# Mutating an antibody Fv against 3-dehydroquinate dehydratase

The starting design is an antibody Fv that sits across a helix, a strand and neighbouring loops of bacterial 3-dehydroquinate dehydratase. All structures and binding outcomes here are computed predictions, not measurements.

Target: MKVLVINGPNINFLGIREKSVYGTKNYQDLCDYIKLQSKKLGVQVEILQSNIEGEIIGYIQAAYKKYDGIIINPGAYTHYSIAIYDAIKSVSIKTVEVHISNIHSREEFRRKSVTAPACIGQICGFGFYGYIMAIMALLKEDEA

Starting design: VH: QVQLQESGPGLVKPSETLSLTCTVSGFLHPLEFWHWVRQAPGKGLEWLGVINAVGYTNYNTPFTSRLTISVDTSKNQFSLKLSSVTAADTAVYYCARSYKQVIDHWGQGTLVTVSS VL: EIVLTQSPDFQSVTPKEKVTITCRASQSVGTNLHWYQQKPDQSPKLLIKHASELVSGIPSRFSGSGSGTDFTLTINSLEAEDAATYYCQQYYSSPLTFGQGTKLEIK

Co-folded model of the target and the binder:
């Protein structure tokens, strides 16, 4: 099984910003964790990050007929990007939305996801482990 | 190791369309982005826009009405058309590749002069 | 649009000296800032990616530092072949933008 992991705005700044929200581990720690755990699960992953909405859309589209699943953390685009929603819908690849923090315990404007309805589910509030939960969810869907 | 080469007319008349093609020595990988950047004589670098292998484009704001970037994956090429050119569009035009948000490969550049 | 302002615009330098070029962004670009060298009649060449990562094949006398809005390119012991124009470039947000350039000449 081959999975594309797409991290949105400011995820590459983990360990620098908002340590009370995201902890002290950095973006390289996240990537290393996903690679290590996906290997144990027998899943190939490619991990990408962009702050540019259009590049995120481009990555989603490039996964068409090339990847079996998408894990996306859209960052702030979660709350307003209809374009990302449309891209996920258009490629029809099983997609899991992930957030490191529990977005429902934050500011009211962060509690709504316009992108999650295009996904098979949303996982939030489990830190880096949320990405592994997403891989396991995609593995379960692949068995069907 | 990817190599990029620009081609097209070196002279274009005002009000006409500037047309360039970039030929890529390798495969147009779906996760890579393909850029056009220009440099007027004695001036700095100006980003024009980008395309990927599936046809997603994004253009720098001043050019959105005049610029079209296209891709032909069967020929490993991407192209630029800039309409209604003036002398201000005289520049060296570069094609370039980016991967993981780094432009890491450039063509050698081609001078396009806009003159009567 | 994120404006990148380099300093100085021009510097005449003696070989073996340390050279420092700065780039200031009009808003935070995180570490998504890259440095290019351009010699006359040549295309730009990537030196430093992601603010501080030296590109394979680039001499170790080149280094980069900074994050957010303030960035520095350093040449620790200038060689004659380093005479060129240097650009910073941000890939944090569209449109992609370049600094105005810093031209280094050898005395």
């Amino acid at each position: 099984m081959k999975v594309l992991v797409i991290n949105g705005p400011n995820i590459n700044f983990l360990g620098i910003r908002e340590k009370s929200v995201y902890g002290t581990k950095n973006y390289q720690d996240l990537c290393d964790y996903i690679k290590l755990q996906s290997k144990k699960l027998g899943v190939q992953v490619e991990i990408l990050q962009s702050n540019i909405e259009g590049e995120i859309i481009g990555y989603i589209q490039a996964a068409y007929k090339k990847y079996d699943g998408i894990i996306i953390n859209p960052g702030a685009y979660t709350h307003y990007s209809i374009a990302i929603y449309d891209a996920i819908k258009s490629v029809s690849i099983k997609t899991v939305e992930v957030h490191i923090s529990n977005i429902h315990s934050r500011e009211e404007f962060r509690r709504k996801s316009v992108t999650a309805p295009a996904c098979i589910g949303q996982i939030c509030g489990f830190g880096f482990y949320g990405y592994i939960m997403a891989i396991m969810a995609l593995l379960k869907e692949d068995e069907a | 190791q990817v190599q990029l080469q620009e081609s097209g007319p070196g002279l274009v008349k005002p009000s006409e369309t500037l047309s360039l093609t970039c030929t890529v020595s390798g495969f147009l990988h779906p996760l890579e982005f393909w850029h056009w950047v220009r440099q007027a004589p004695g001036k700095g670098l100006e980003w024009l826009g980008v395309i990927n292998a599936v046809g997603y484009t994004n253009y720098n704001t001043p050019f959105t009405s005049r610029l079209t970037i296209s891709v032909d994956t069967s020929k490993n090429q991407f192209s630029l058309k800039l309409s209604s050119v003036t002398a201000a569009d005289t520049a060296v035009y570069y094609c370039a590749r980016s991967y993981k948000q780094v432009i890491d490969h450039w063509g050698q550049g081609t001078l396009v002069t806009v003159s009567s | 649009e994120i404006v990148l302002t380099q300093s100085p615009d021009f510097q005449s330098v003696t070989p073996k000296e340390k050279v420092t070029i700065t780039c200031r962004a009009s808003q935070s670009v995180g570490t998504n800032l890259h440095w290019y060298q351009q010699k006359p009649d040549q295309s730009p060449k990537l030196l430093i990616k992601h603010a501080s990562e030296l590109v394979s094949g680039i001499p170790s006398r080149f280094s980069g530092s900074g994050s957010g809005t303030d960035f520095t390119l350093t040449i620790n012991s200038l060689e004659a072949e380093d005479a060129a124009t240097y650009y910073c470039q941000q890939y944090y947000s569209s449109p992609l933008t370049f600094g105005q350039g810093t031209k280094l000449e050898i005395k």

Numbering is sequential along each chain, and binder residues are marked heavy or light. Heavy Pro30, Phe33, Asn52, Val54 and Tyr56 line the target helix from Gly54 to Ala62. Heavy Leu31, Tyr99, Lys100 and Gln101 meet the strand from Glu46 to Gln49, while CDR-L3 reaches target Asn10, Asn51, Ile52 and Glu55. Each step mutates the template, meaning the best design so far.

## 1. Heavy V54L

Status of heavy V54L: predicted affinity diminished versus the template. Heavy Val54 in CDR-H2 rests against target Gln61 on the helix. Leucine may be too long for that spot, but the variant cannot be placed reliably enough to tell. Valine stays.

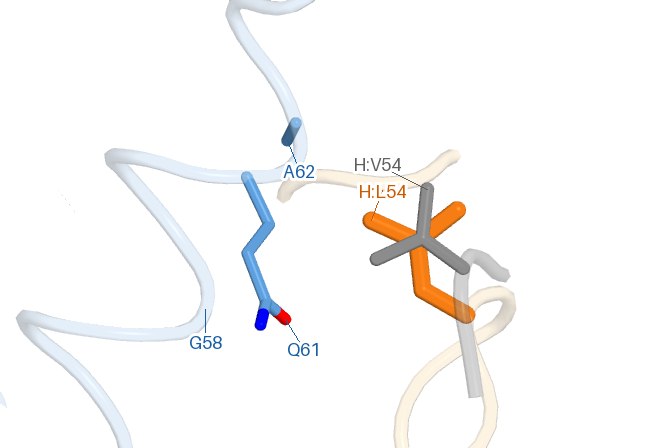
Heavy V54L beside target Gly58, Gln61 and Ala62, with the old side chain gray, the new one orange and target residues blue. In every panel, a dashed line is a polar contact in that particular model; the description keeps to bonds found in a majority of the models.

## 2. Heavy Q101G

If heavy Q101G is made, binding is predicted to be better. Heavy Gln101 in CDR-H3 hydrogen-bonds to target Gln49, Ser50 and the Asn51 backbone. Glycine gives all that up, while heavy Leu31 gains contact with target Tyr59. Burying a polar side chain means stripping away its water, so glutamine may cost more than its bonds repay, or glycine may let the loop settle. The mutation joins the template.

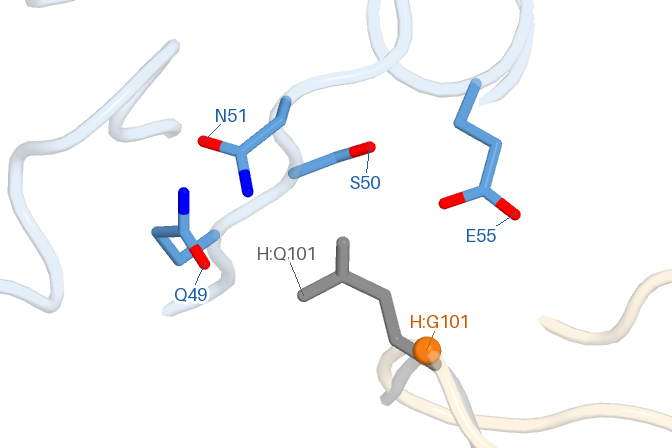
Heavy Q101G with target Gln49, Ser50, Asn51 and Glu55.

## 3. Heavy E32D

If the binder is given heavy E32D, it is expected to bind about as well. Neither acid holds a target contact from this CDR-H1 position, which probably explains why shortening it matters little. The template keeps glutamate.

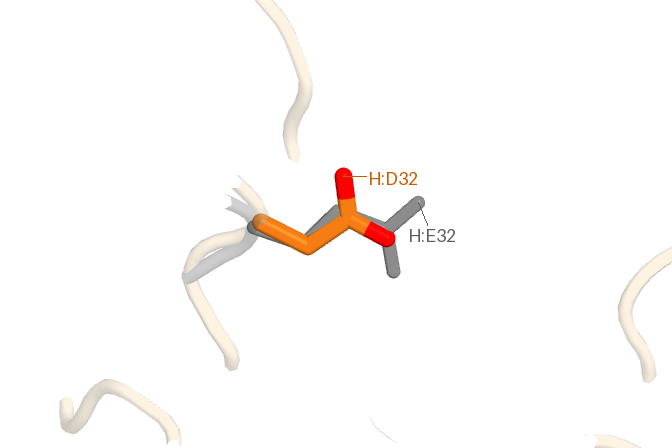
Heavy E32D, with no target residue near enough to draw.

## 4. Heavy K100N/light G30N

Status of heavy K100N/light G30N: predicted affinity greatly improved. In CDR-H3, heavy Asn100 trades lysine's salt bridge with target Glu46 for a hydrogen bond to the Gln49 backbone, still leaning on Leu48. In CDR-L1, light Gly30 only grazes target Phe13, whereas asparagine lies against it and hydrogen-bonds to Asn10.

Elsewhere, heavy Leu31 picks up target Tyr67, heavy Tyr99 reaches target Leu48, and light Asn32 bonds to target Asn51. Short amides both donate and accept hydrogen bonds, which plausibly suits this backbone and polar loop. Both mutations are kept, and their contributions cannot be separated.

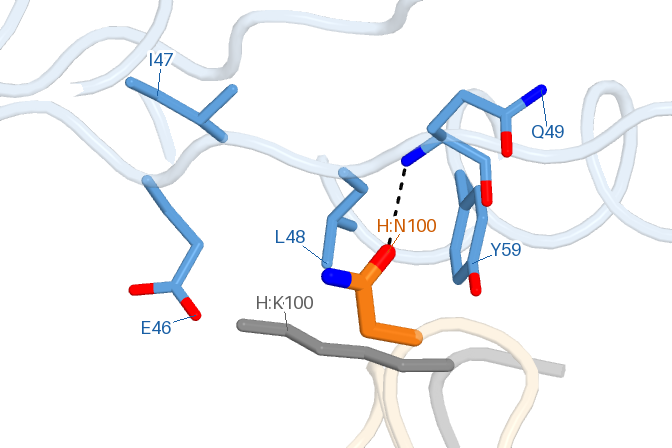
Heavy K100N with target Glu46, Leu48, Gln49 and Tyr59.

## 5. Heavy L31V/E32D

If heavy L31V/E32D is made, modelled binding is better. Heavy Leu31 in CDR-H1 touches target Leu4, Glu46, Leu48, Tyr59 and Tyr67. Valine retains Leu48 and Tyr59, while heavy Asp32, like the glutamate, stays unengaged. Heavy Pro30 now meets target Lys66, and heavy Tyr99 adds packing against target Glu46.

Since E32D alone is neutral on an earlier template, valine is the likelier cause, perhaps because a compact hydrophobe lets its neighbours approach. Both mutations carry forward.

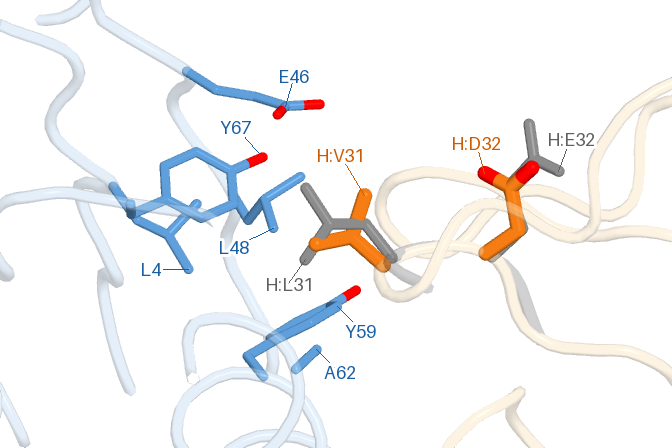
Heavy L31V/E32D with target Leu4, Glu46, Leu48, Tyr59 and Tyr67.

## 6. Heavy V102I

Given heavy V102I, the binder is predicted to bind much as before. Neither side chain engages the target from this CDR-H3 position. Light Asn32 loses its bond to target Asn51, apparently at little cost. The template is unchanged.

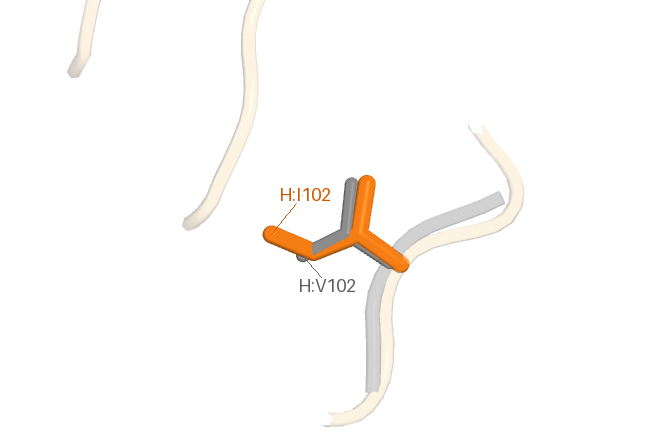
Heavy V102I, with no target residue within drawing range.

## 7. Heavy Y99R

Status of heavy Y99R: computed affinity sharply diminished. Heavy Tyr99 in CDR-H3 hydrogen-bonds to target Glu46 and lies across Glu46 and Leu48. Arginine makes no lasting contact despite the nearby acid, and the bond from light Asn32 to target Asn51 also disappears. The strand seems to suit a ring with a hydroxyl better than a flexible positive charge. Tyrosine stays.

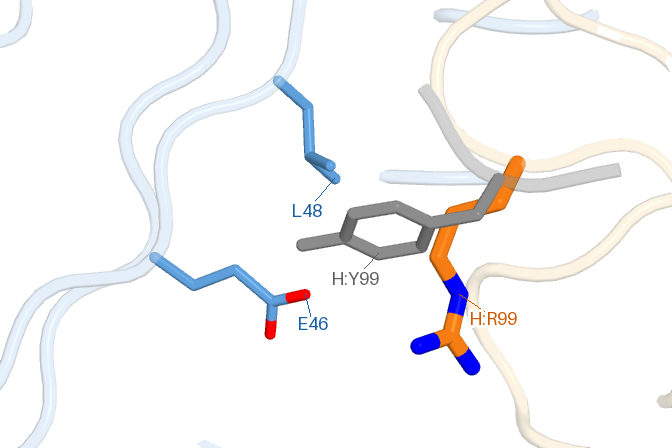
Heavy Y99R with target Glu46 and Leu48.

## 8. Light N32A/Y91N

If light N32A/Y91N is made, binding is expected to be poorer. Light Asn32 in CDR-L1 hydrogen-bonds to target Asn12 and Asn51, while alanine merely brushes Asn51. Light Tyr91 in CDR-L3 covers target Ile52 and Glu55 and bonds to the latter, while asparagine scarcely reaches Ile52. Either loss could be responsible, and neither mutation is kept.

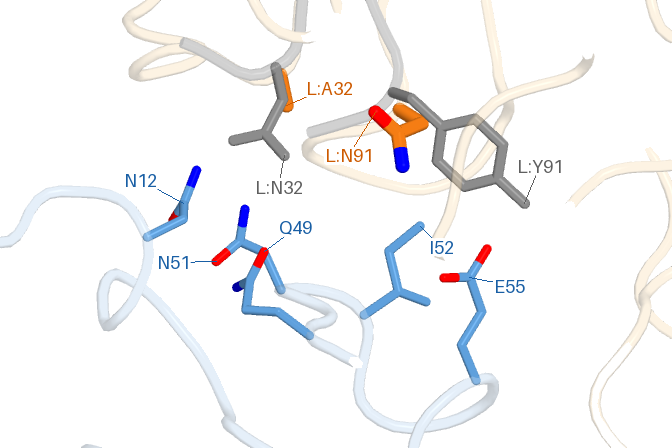
Light N32A/Y91N with target Asn12, Asn51, Ile52 and Glu55.

## 9. Heavy P30F/Y99R

If the binder is given heavy P30F/Y99R, it is predicted to bind far worse. In the template, heavy Pro30 in CDR-H1 sits against target Ala62 and Lys66, and heavy Tyr99 holds the strand. The variant has no dependable placement. Y99R is already very damaging alone, so phenylalanine's effect is unknown. Both are dropped.

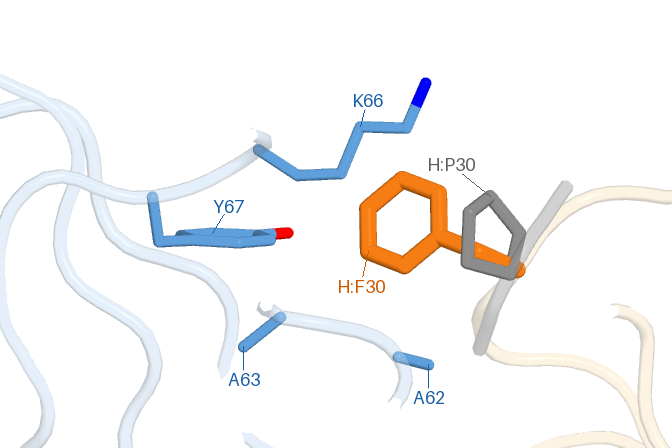
Heavy P30F with target Ala62, Ala63, Lys66 and Tyr67.

## 10. Heavy H29Y

Status of heavy H29Y: predicted affinity retained. Heavy His29 in CDR-H1 only skims target Tyr67, and tyrosine finds no stable partner, suggesting a peripheral position. Histidine remains.

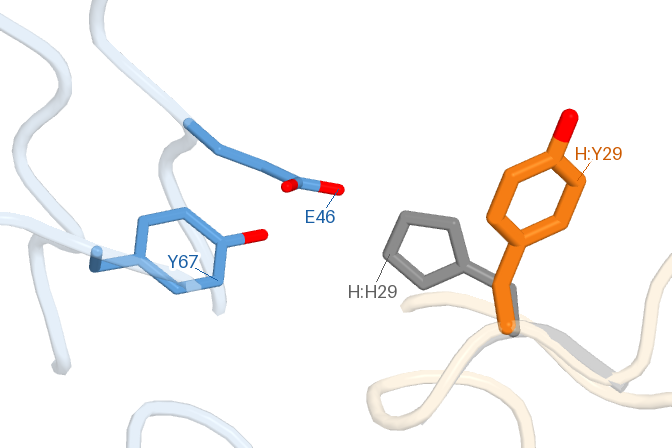
Heavy H29Y with target Glu46 and Tyr67.

## 11. Heavy N52T

If heavy N52T is made, computed binding is poorer. Heavy Asn52 in CDR-H2 lightly touches target Gly58, whose backbone it hydrogen-bonds in the starting design. Threonine loses that contact, possibly because its shorter, branched side chain cannot reach the helix, though so faint a contact is an incomplete explanation. Asparagine stays.

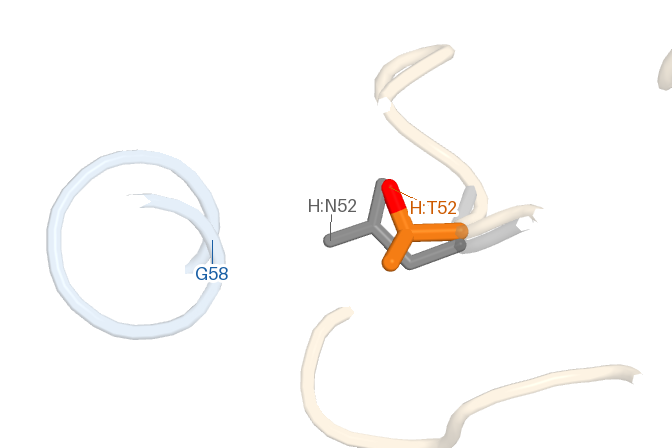
Heavy N52T with target Gly58.

## 12. Heavy N100G/light N30Y

Given heavy N100G/light N30Y, the binder is expected to bind far worse. The pair removes the amides that bond heavy Asn100 to the target Gln49 backbone and light Asn30 to target Asn10. Packing at target Leu48 and Phe13 may suffer too, but the new pose is uncertain and neither mutation is isolated. The template keeps both asparagines.

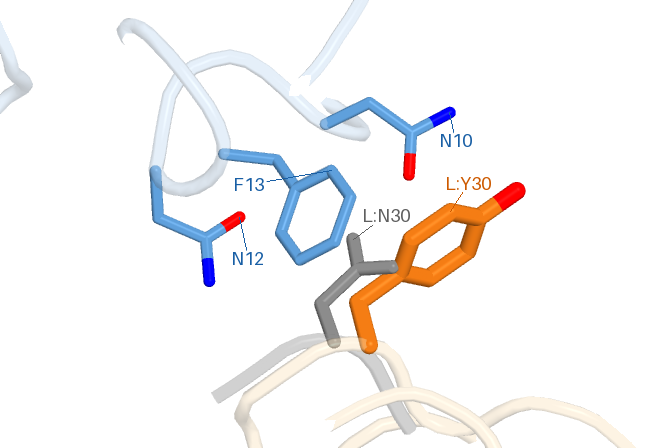
Light N30Y with target Asn10, Asn12 and Phe13.

## 13. Heavy Y56R/G101D

Status of heavy Y56R/G101D: modelled affinity greatly diminished. Heavy Tyr56 in CDR-H2 lies over target Gly54 and Glu55, and heavy Gly101 just reaches target Tyr59. The variant yields no trustworthy pose. Losing a flat ring against the helix could hurt, as could putting a charge where glycine leaves room. Neither mutation is adopted.

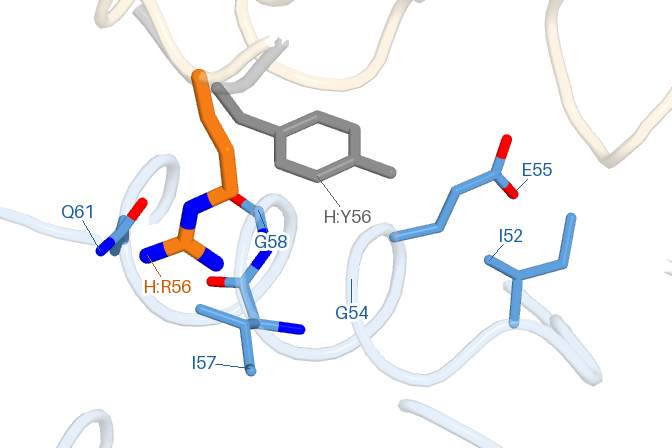
Heavy Y56R laid onto the earlier design's pose, with target Gly54, Glu55 and Gly58.

## 14. Heavy L28T

If heavy L28T is made, binding is predicted to be better. Neither residue contacts the target steadily from this CDR-H1 position. Light Asn32 gains a hydrogen bond to target Gln49, while heavy Pro30 leaves target Ala62. A shift in loop shape is possible, but the contacts do not establish a cause. Threonine is kept.

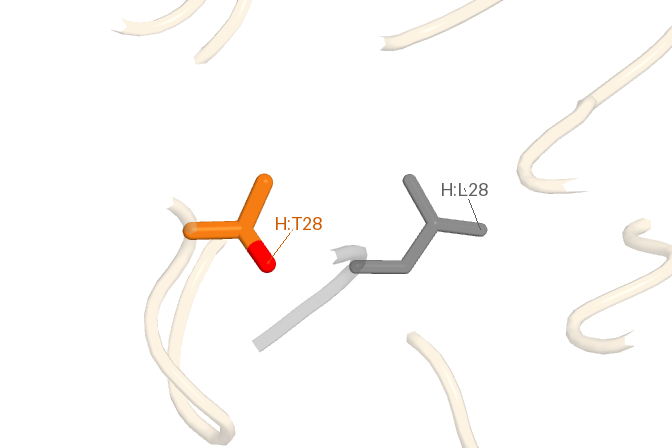
Heavy L28T, with the old binder laid onto the new pose and no target residue close enough to draw.

## What this target wants

The best design carries heavy L28T/L31V/E32D/K100N/Q101G and light G30N, and is predicted to bind far better than the start.

Final design: VH: QVQLQESGPGLVKPSETLSLTCTVSGFTHPVDFWHWVRQAPGKGLEWLGVINAVGYTNYNTPFTSRLTISVDTSKNQFSLKLSSVTAADTAVYYCARSYNGVIDHWGQGTLVTVSS VL: EIVLTQSPDFQSVTPKEKVTITCRASQSVNTNLHWYQQKPDQSPKLLIKHASELVSGIPSRFSGSGSGTDFTLTINSLEAEDAATYYCQQYYSSPLTFGQGTKLEIK

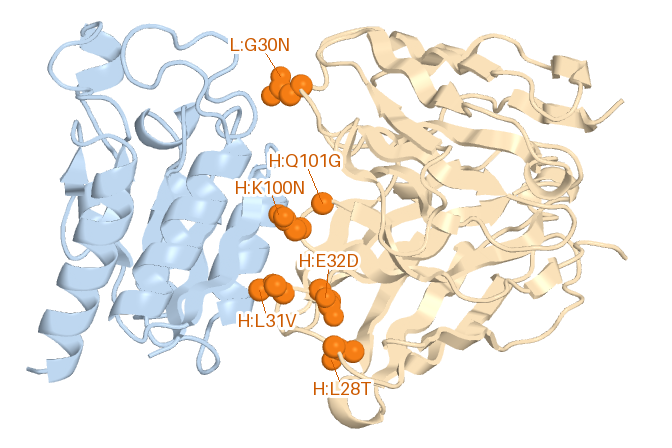
The final complex, with the target pale blue, the binder pale orange and side chains that differ from the start as orange spheres.

Along the target strand, the predictions favor tyrosine at heavy 99 over Glu46 and Leu48, a short amide at heavy 100 for the Gln49 backbone, and glycine at heavy 101. A compact hydrophobe at heavy 31 suits target Leu4, Leu48 and Tyr59.

On the helix, they favor keeping heavy Asn52 and Val54, alongside the rings of heavy Phe33 and Tyr56, whose individual contributions are untested. The target loops appear to suit amides at light 30 and 32, bonding to target Asn10, Asn12 and Asn51, with light Tyr91 spanning target Ile52 and Glu55.

The predictions argue against arginine at heavy 99, leucine at heavy 54, threonine at heavy 52, and the paired mutations that strip interface amides or rings. Around target Glu46, they favor close packing and neutral hydrogen bonds over simply supplying a positive charge.